# Redesigning a nanobody against Rap1 GTPase-GDP dissociation stimulator 1, mutation by mutation

The target is Rap1 GTPase-GDP dissociation stimulator 1, in a sequence that may be a single domain of it: MDNLSDTLKKLKITAADRTEGSLEGCLDCLLQALAQNNAETSEKIQGSGILQLFANLLTPQASCTAKVADIIAEVAKNEFMRIPCVDAGLISPLVQLLNSKDQEVLLQTGRALGNICYDSRKYQDIGDTFTTFKEL

The starting binder is a nanobody, with residues numbered sequentially along the chain: QVQLVESGGGLVQPGGSLRLSCAASGFTLSGYIMNWYRQVPGQGLEWVTSIFIGGIIFYADSVKGRFTVSRDNPKSTVSLQMNSLKPEDTGVYYCMAFRGYSREGQHWGQGTQVTVSS

Predicted complex (target, then binder):
């Protein structure tokens, strides 16, 4: 967590240079940081300006596309990050990825869009099993 | 067990309309992102539309303005109204469900044939 700011700085450089090996390592660090402290990490991601760069990384041909979509899905679990994700222009490239033939890309894209576009977190967070939604 | 059963396919002339239905059982529909895909002859599966838990809808450019998706969570059904049909819309239409917040896999129906031909 102490190196999160360094990771975000390196990620901005790496994304601009398209150096895939360094990019993957930085994305892994973000996923770990989100798993440890989603709220703090999400806030730092927003403040860093990296969300807009993610829009450029969401291409069908990139090897890290599934991982970028996974990060976005984790960020968008935080309801305060949903508008920032929309403002960063993430919806359009994610919708295009719904036509992906890569099952992992499809899964993470669906998660990302589902979390960004979710307007009722009660059904997901109540503690009732997701599979036992009560009928009216 | 999770089941998705599509119905409403058939033969229709260009410019005509069809309404597809997807009946879900074995799970609570309201917790799932519901999708329509189609298998077009000579091509792979093509995404058609998705309707999300919160009601947000996305359409492929090729069907926008002609197709309308809806869901009825109490009745566990998803519908696809298809208007102004073209020969290019011919294919097997599949209903697919997955959860937006979990890593659970996808559930697919068996498909229903739509043929648009003069």
């Amino acid at each position: 967590m102490d190196n999160l700011s360094d990771t975000l700085k390196k990620l901005k450089i790496t994304a601009a240079d398209r150096t895939e090996g360094s990019l993957e390592g930085c994305l892994d660090c973000l996923l770990q940081a989100l798993a440890q402290n989603n709220a703090e990490t999400s806030e730092k991601i927003q403040g860093s300006g990296i969300l807009q760069l993610f829009a450029n990384l969401l291409t069908p041909q990139a090897s890290c596309t599934a991982k970028v979509a996974d990060i976005i899905a984790e960020v968008a679990k935080n309801e305060f990050m949903r508008i920032p994700c929309v403002d960063a222009g993430l919806i359009s490239p994610l919708v295009q990825l719904l036509n992906s033939k890569d099952q992992e890309v499809l899964l993470q894209t669906g998660r990302a869009l589902g979390n960004i576009c979710y307007d009722s977190r009660k059904y997901q967070d109540i503690g009732d099993t997701f599979t036992t939604f009560k009928e009216l | 067990q999770v089941q998705l059963v599509e119905s409403g396919g058939g033969l229709v002339q260009p410019g005509g309309s069809l309404r597809l239905s997807c009946a879900a059982s074995g799970f609570t529909l309201s917790g799932y992102i519901m999708n329509w895909y189609r298998q077009v002859p000579g091509q792979g599966l093509e995404w058609v539309t998705s309707i999300f838990i919160g009601g947000i809808i996305f359409y492929a450019d090729s069907v926008k303005g002609r197709f309308t998706v809806s869901r009825d969570n109490p009745k566990s059904t998803v519908s696809l109204q298809m208007n102004s049909l073209k020969p290019e819309d011919t294919g097997v239409y599949y209903c697919m469900a997955f959860r937006g917040y979990s890593r659970e896999g996808q559930h697919w129906g068996q498909g229903t044939q739509v043929t648009v031909s003069s």

The structures and outcomes below are computed, not measured: they are likely predictions from a structural model, and no experiment has verified them.

## 1. F52T, Y101N and R103H

Is the F52T, Y101N, R103H mutant a poorer binder of the target than the incumbent, here the starting design?

Yes, it is predicted to be poorer, so the starting design stays. Phe52, in CDR2, packs on the target's Leu113 and Gly114, while Thr52 only grazes Cys117. In CDR3, Tyr101 and its replacement Asn101 both make only light contacts. Arg103, also in CDR3, forms salt bridges with the target's Asp70 and Glu74; His103 keeps only Arg111, through packing and a hydrogen bond. The lost charge pairing probably hurts, but the pose also shifts, and the three mutations can't be separated.

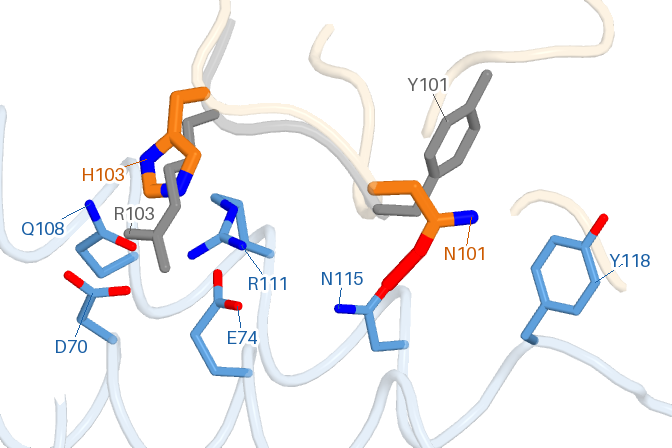
R103H and Y101N, with the old binder laid onto the new pose, near the target's Asp70, Glu74, Gln108, Arg111, Asn115 and Tyr118; old side chains are gray, new ones orange and target residues blue. In every panel, a dashed line is a polar contact in that particular model; some don't hold up in repeat predictions, and the text doesn't count them.

## 2. F52Y

I need a binder at least as good as the incumbent. Does the F52Y mutant clear that bar?

No, it is predicted to fall short, and the incumbent is unchanged. Tyr52 still packs on the target's Leu113 and Gly114, just as Phe52 does. Elsewhere the binder even gains contacts: Tyr37 packs on the target's Leu106, Phe98 on its Leu107, and the backbone of Ser102 hydrogen-bonds to Arg111. These contacts don't explain the loss. The mutation adds only a hydroxyl, and no hydrogen bond appears for it.

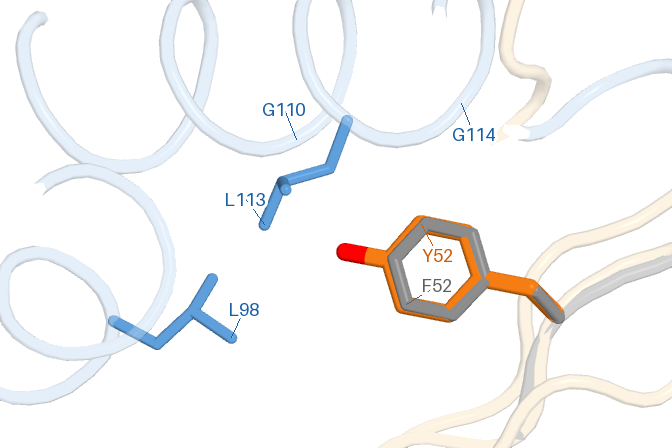
F52Y, with the old binder laid onto the new pose, near the target's Leu98, Gly110, Leu113 and Gly114.

## 3. F98W, R99N and S102Y

Assume F98W, R99N and S102Y were introduced together into CDR3. Is binding to the target predicted to drop?

No, it is predicted to stay about level, which isn't enough to replace the incumbent. Phe98 packs on the target's Gly110, and the larger Trp98 reaches Leu106 and Leu107 as well. Position 99 has no steady contact before or after, and Tyr102 grazes Leu107 much as Ser102 did. Meanwhile the pose shifts, and the binder's Arg103 swaps its salt bridges with Asp70 and Glu74 for one with Glu104. The wider greasy contact may be offsetting that disruption.

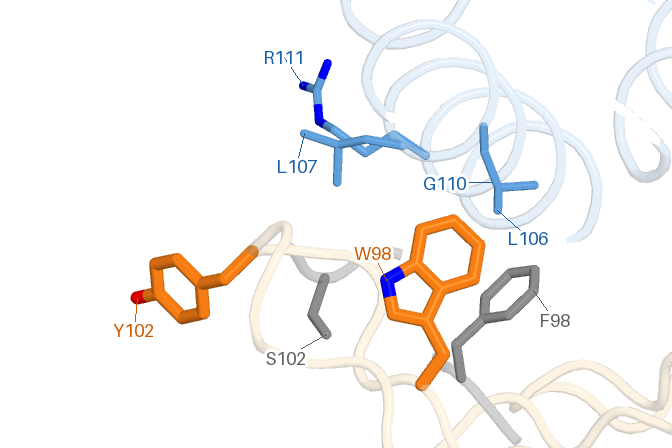
F98W and S102Y near the target's Leu106, Leu107, Gly110 and Arg111.

## 4. G100Y, Y101E and Q106L

Is the G100Y, Y101E, Q106L mutant a poorer binder than the incumbent?

No, it is predicted to be a better one, and it becomes the new incumbent. All three positions are in CDR3. Gly100 has no side chain to offer, whereas Tyr100 packs on the target's Gly114 and Asn115 and hydrogen-bonds to Asn115. Glu101 forms a salt bridge with Arg111, which Tyr101 only grazed. Leu106 packs on the target's Gln103 and Leu106, where Gln106 made light contact. Each change adds something that suits its neighbors, though the gain can't be divided among them.

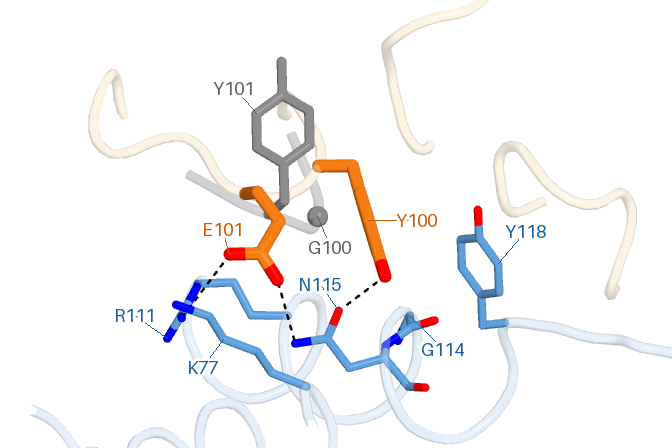
G100Y and Y101E, with the old binder laid onto the new pose, near the target's Lys77, Arg111, Gly114, Asn115 and Tyr118.

## 5. Y59H, Y100K and S102T

Would the Y59H, Y100K, S102T mutant be at least as good as the incumbent?

Yes, it is predicted to match it, but not to beat it, so the incumbent stays. In CDR2, His59 gives up Tyr59's light touch on the target's Thr131. In CDR3, Lys100 keeps the hydrogen bond to Asn115 and the packing on Gly114, adds packing on Tyr118, and bonds to Arg111 through its backbone. Thr102 still grazes Arg111. A long, polar-tipped lysine apparently does much the same job here as tyrosine.

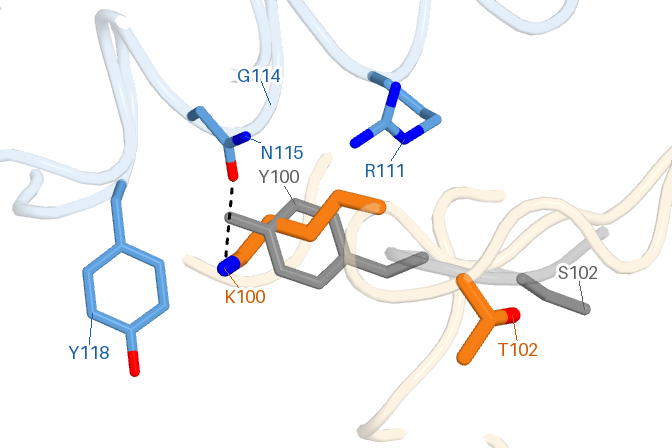
Y100K and S102T near the target's Arg111, Gly114, Asn115 and Tyr118.

## 6. F52L, I57L and Y59F

Suppose F52L, I57L and Y59F were introduced, all in CDR2. Is binding predicted to drop?

Yes, it is predicted to drop, and the incumbent holds. Phe52 packs on the target's Gly110, Leu113 and Gly114; Leu52 packs on Cys117 instead. The other two positions contribute little: Leu57 still brushes Thr131 but loses Phe130 and Lys134, and Phe59 loses a light touch on Thr131. Leucine is greasy but lacks the broad aromatic ring, which may matter at position 52, although the three mutations came together.

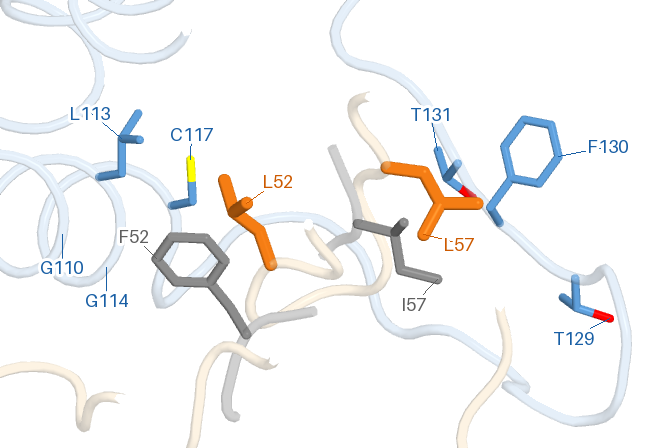
F52L and I57L near the target's Gly110, Leu113, Gly114, Cys117, Thr129, Phe130 and Thr131.

## 7. I56T

Is the I56T mutant a poorer binder of the target than the incumbent?

No, it is predicted to be equivalent, so nothing is carried forward. Ile56, in CDR2, packs on the target's Cys117 and Ser120. The smaller, more polar Thr56 keeps Cys117 and loses Ser120. Elsewhere, the binder's Phe58 now packs on Ile91, and its Glu101 forms a salt bridge with Lys77. Those gains may make up for the thinner contact at position 56.

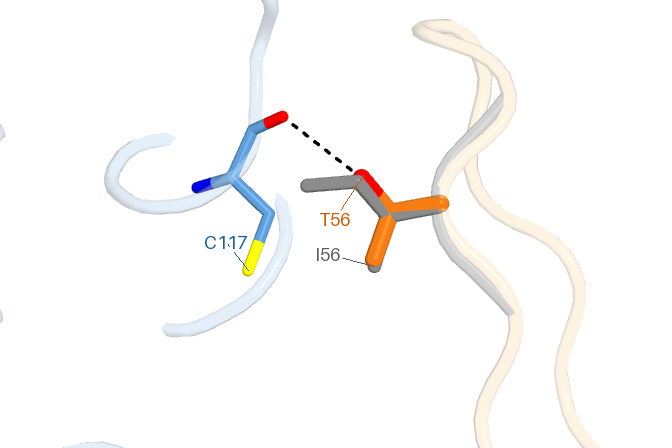
I56T, with the old binder laid onto the new pose, near the target's Cys117.

## 8. S50R and F98Y

I need a binder that at least equals the incumbent. Does the S50R, F98Y mutant manage it?

No, it is predicted to fall far short, and the incumbent stays. Ser50, in CDR2, sits lightly against the target's Leu98, and Phe98, in CDR3, packs on Leu107 and Gly110. With both mutations, the model can't settle on a believable way for the two proteins to dock, so there are no new contacts to interpret. A bulky, charged arginine beside a leucine is a plausible culprit, but F98Y can't be cleared.

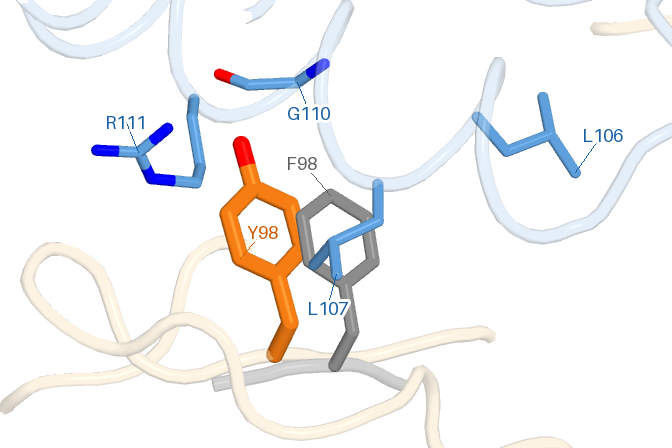
F98Y near the target's Leu106, Leu107, Gly110 and Arg111.

## 9. I57V and S102Q

Assume I57V in CDR2 and S102Q in CDR3 were introduced. Is binding to the target predicted to drop?

No, it is predicted to stay about level, and the incumbent is kept. Ile57 only brushes the target's Phe130, Thr131 and Lys134, and Val57 has no steady contact. Ser102 grazes Leu107 and Arg111, and Gln102 loses even that. The pose shifts too, costing the binder's Tyr100 its packing on Asn115 and its hydrogen bond there. The listed contacts show losses only, so they don't explain why binding holds up.

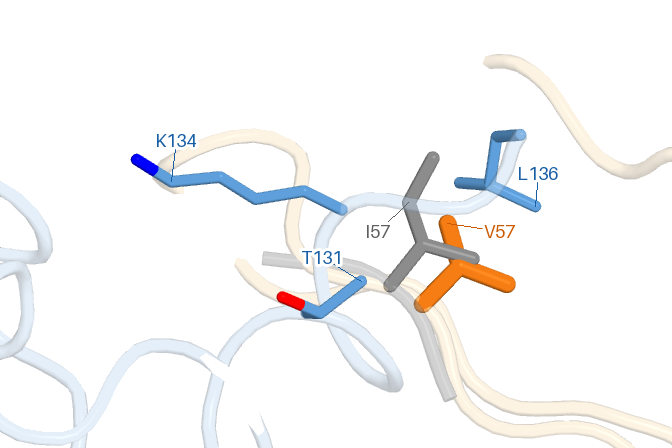
I57V near the target's Thr131, Lys134 and Leu136.

## 10. F98V

Is the F98V mutant a poorer binder than the incumbent?

No, it is predicted to be better, and it takes over as the incumbent. Phe98, in CDR3, packs on the target's Leu107 and Gly110; the smaller Val98 keeps only Gly110. The gains lie elsewhere in the binder: Ile33 packs on Gly114, Ile56 on Tyr123 and Phe58 on Ile91. Against that, Phe58 loses Leu113 and Tyr100 loses its hydrogen bond to Asn115. A smaller side chain may let the rest of the binder settle more snugly.

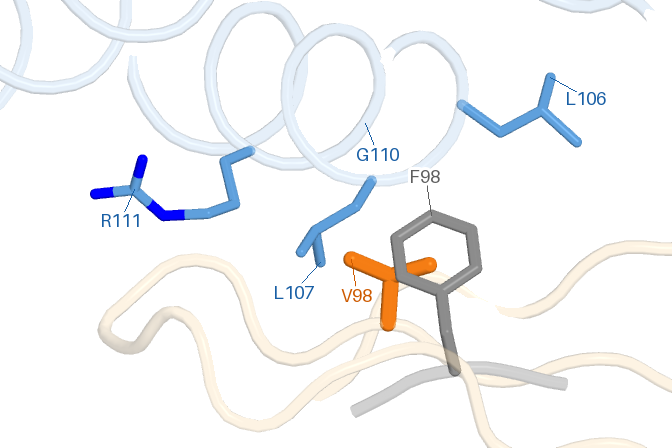
F98V near the target's Leu106, Leu107, Gly110 and Arg111.

## 11. L29F and Y100R

The bar is now the F98V design. Does adding L29F and Y100R at least match it?

Yes, and it is predicted to surpass it, making this the new incumbent. Position 29, in CDR1, has no steady target contact before or after. In CDR3, Arg100 keeps Tyr100's packing on the target's Gly114, Asn115 and Tyr118 and adds a hydrogen bond to Asn115. It also sits near Arg82, a like charge that should be mildly unfavorable. The regained polar contact may outweigh that, though L29F could contribute indirectly.

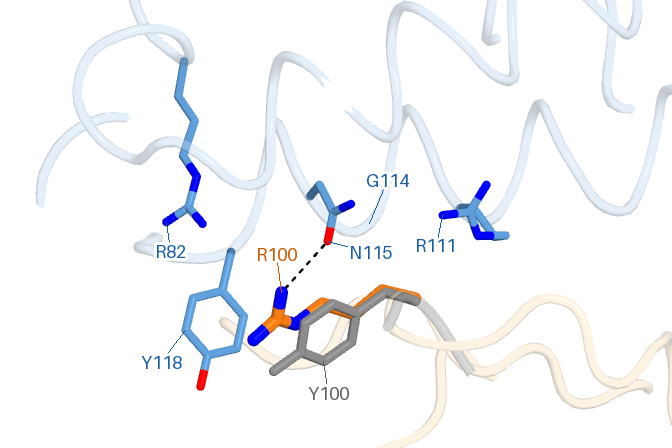
Y100R near the target's Arg82, Arg111, Gly114, Asn115 and Tyr118.

## 12. I33S, F58L and S102E

If I33S, F58L and S102E were introduced, is binding predicted to drop?

No, it is predicted to hold about level, leaving the incumbent in place. In CDR1, Ser33 merely grazes the target's Gly114, on which Ile33 packs. In CDR2, Phe58 packs on Ile91, Val95, Ile126 and Gly127, whereas Leu58 packs on Phe130 alone. In CDR3, Glu102 gains a backbone hydrogen bond to Arg111, and the backbone of Arg100 makes another. These new contacts with Arg111 may compensate for the lost greasy packing.

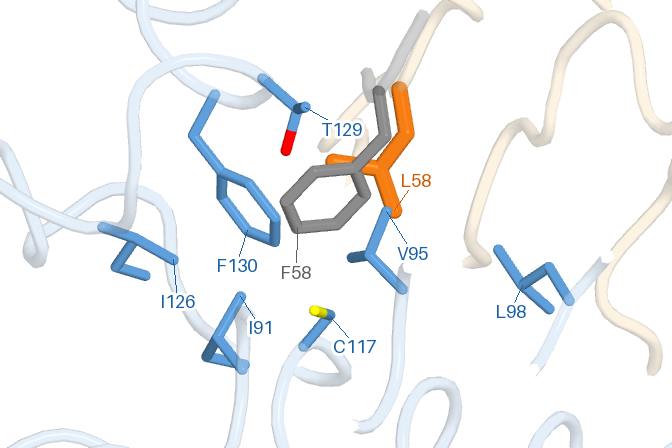
F58L near the target's Ile91, Val95, Leu98, Cys117, Ile126, Thr129 and Phe130.

## 13. R103Y and L106F

Is the R103Y, L106F mutant, changed at two CDR3 positions, a poorer binder than the incumbent?

Yes, it is predicted to be far poorer, and the incumbent stays. Arg103 has salt bridges with the target's Asp70 and Glu74; Tyr103 has hydrogen bonds to Glu74 and Arg111 instead. The binder's Phe106 still packs on the target's Leu106 and Leu107 but loses Gln103. Packing by the binder's Ile33, Ile53 and Val98 disappears as well. An uncharged tyrosine can't replace arginine's charge pairing, a likely part of the damage, though L106F may share the blame.

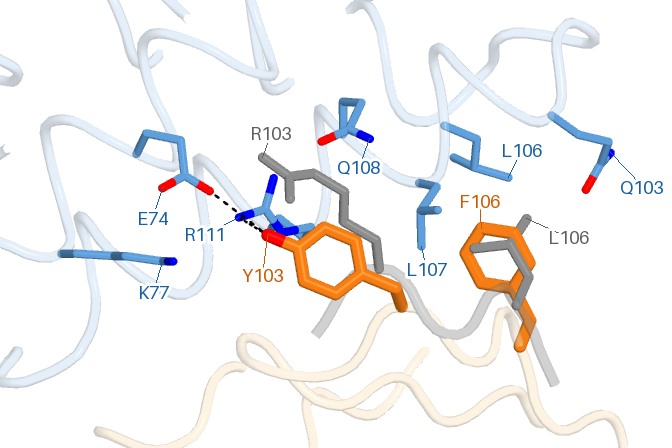
R103Y and L106F near the target's Glu74, Lys77, Gln103, Leu106, Leu107, Gln108 and Arg111.

## 14. I53G

Does the I53G mutant bind at least as well as the incumbent?

Yes, it is predicted to match it, without earning its place. Ile53, in CDR2, packs on the target's Tyr118, and Gly53 has no side chain to do so. Nearby, Gly54 loses its backbone hydrogen bond to Ser120, Ile56 its packing on Tyr123, and Phe58 its packing on Gly127. With so much lost and nothing visibly gained, the contacts don't account for the level result.

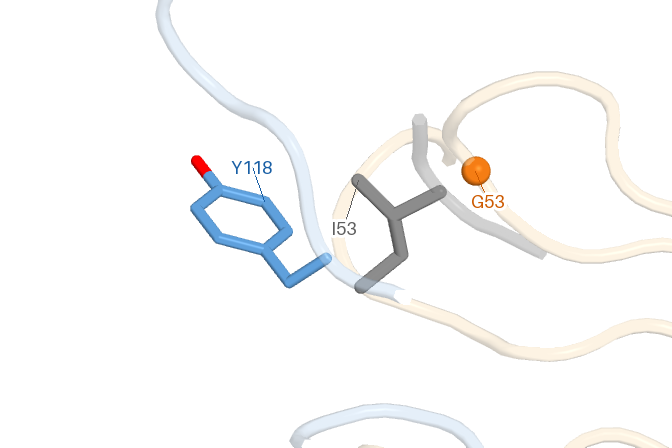
I53G near the target's Tyr118.

## 15. G31E, I53G and S102E

Now assume I53G is joined by G31E in CDR1 and S102E in CDR3. Is binding predicted to drop?

No, it is predicted to stay level, so the incumbent remains. Glu31 only skims the target's Tyr118, and Gly53 again gives up the packing there. Glu102 grazes Arg111, much as Ser102 does. The backbones of the binder's Arg100 and Glu101 gain hydrogen bonds to Arg111, while Trp108 loses its bond to Gln103. Gains and losses may simply cancel.

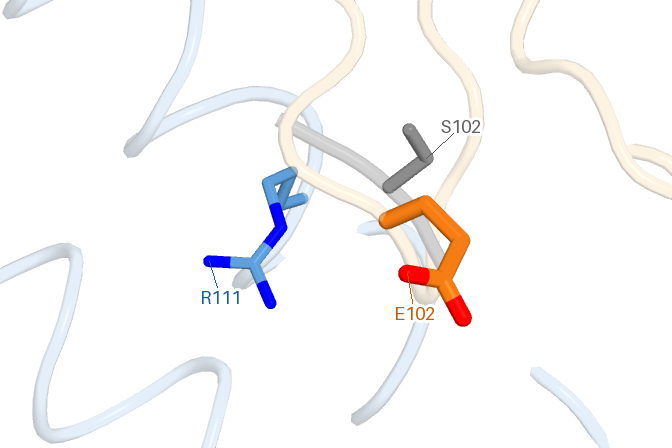
S102E, from the mutant that also carries G31E and I53G, near the target's Arg111.

## 16. G31E and S102E

Is the G31E, S102E mutant, with Ile53 left in place, a poorer binder than the incumbent?

No, it is predicted to be an equivalent binder, and the incumbent is unchanged. Position 31 has no steady target contact as either glycine or glutamate. Glu102 loses Ser102's light touch on the target's Leu107 and still grazes Arg111. The backbone of Arg100 now bonds to Arg111, and that of Glu101 to Lys77. Neither new glutamate side chain finds a firm partner, which may be why the added charge brings no benefit.

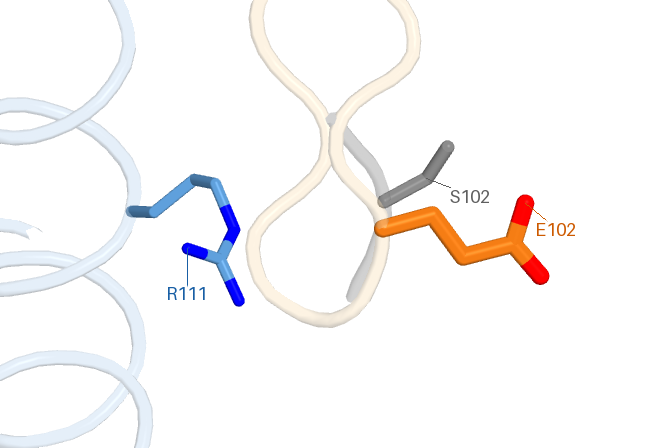
S102E, from the mutant that also carries G31E, near the target's Arg111.

## 17. S102E

What of S102E by itself: is it at least as good as the incumbent?

Yes, it is predicted to be level with it, but no better, so the incumbent stands. Ser102 lightly touches the target's Leu107 and Arg111. Glu102 hydrogen-bonds to Arg111, but through its backbone, not its new side chain. Opposite charges near each other look promising on paper, yet no salt bridge forms, which may explain the lack of a gain.

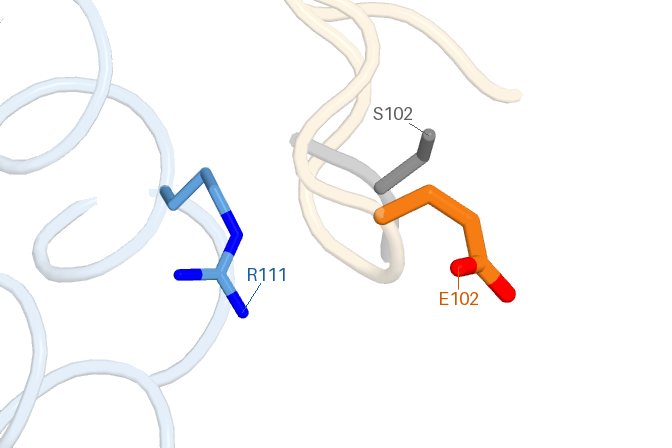
S102E as a single mutation, near the target's Arg111.

## 18. I56S, I57Y and R99W

Assume I56S and I57Y in CDR2 and R99W in CDR3 were introduced. Is binding predicted to drop?

Yes, it is predicted to drop, and the incumbent is retained. Ile56 packs on the target's Cys117, Ser120 and Tyr123; Ser56 hydrogen-bonds to Ser120 and packs there, but loses the other two. Tyr57 bonds to and packs on Gln124, while Ile57's backbone hydrogen bonds with Asp128 and Thr129 disappear. Trp99 only grazes Arg111, as Arg99 did. Trading greasy packing and backbone pairing for new polar contacts may be a poor exchange, though the mutations aren't isolated.

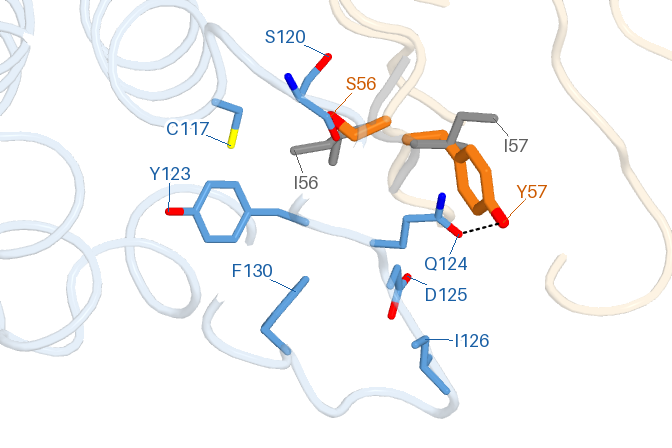
I56S and I57Y near the target's Cys117, Ser120, Tyr123, Gln124, Asp125, Ile126 and Phe130.

## The final design, and what this target wants

The best design overall is the one from trial 11. It differs from the start by L29F, F98V, G100R, Y101E and Q106L, and is predicted to bind far better: QVQLVESGGGLVQPGGSLRLSCAASGFTFSGYIMNWYRQVPGQGLEWVTSIFIGGIIFYADSVKGRFTVSRDNPKSTVSLQMNSLKPEDTGVYYCMAVRRESREGLHWGQGTQVTVSS

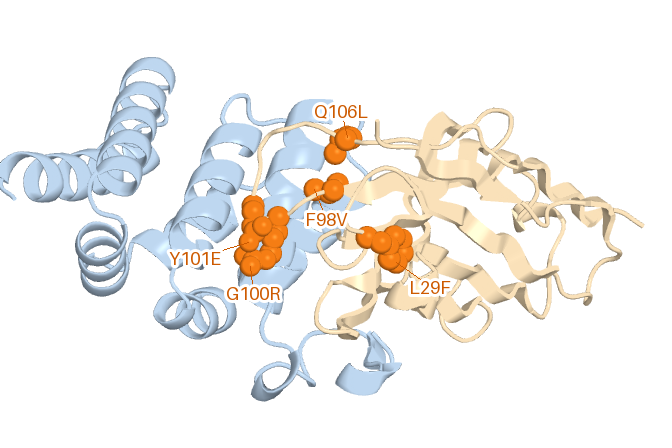
The whole final complex, with the target in pale blue, the binder in pale orange and the side chains that differ from the start shown as orange spheres.

The predictions favor a binder that combines a greasy CDR2 with a charged, well-fitted CDR3. At position 52, keep phenylalanine for the target's Leu113 and Gly114: tyrosine alone is predicted to be worse, and threonine and leucine both appear in weaker combinations. Position 56 suits isoleucine against Cys117, Ser120 and Tyr123. Threonine is tolerated there, while serine appears only in a weaker triple mutant. Positions 53 and 58 also pack on the target, but they look more forgiving: I53G is level, and so is a combination containing F58L.

In CDR3, arginine at 103 pairs with the target's acidic Asp70 and Glu74. Both mutants that replace it are predicted to be worse, though never with that change alone. Position 100 favors a long side chain that packs on Gly114 and can hydrogen-bond to Asn115; tyrosine, lysine and arginine all serve, with arginine in the best design. Glutamate at 101 suits the target's basic Arg111 and Lys77, and leucine at 106 suits the greasy patch around the target's Leu106, but both arrived in a group. At 98, small valine beats phenylalanine, so more bulk isn't automatically better.

Position 102 is a poor place to look for gains, since S102E is level by itself. Be wary, too, of placing a large charge at position 50 or giving up arginine at 103: the two steepest predicted losses include those changes, each alongside another mutation.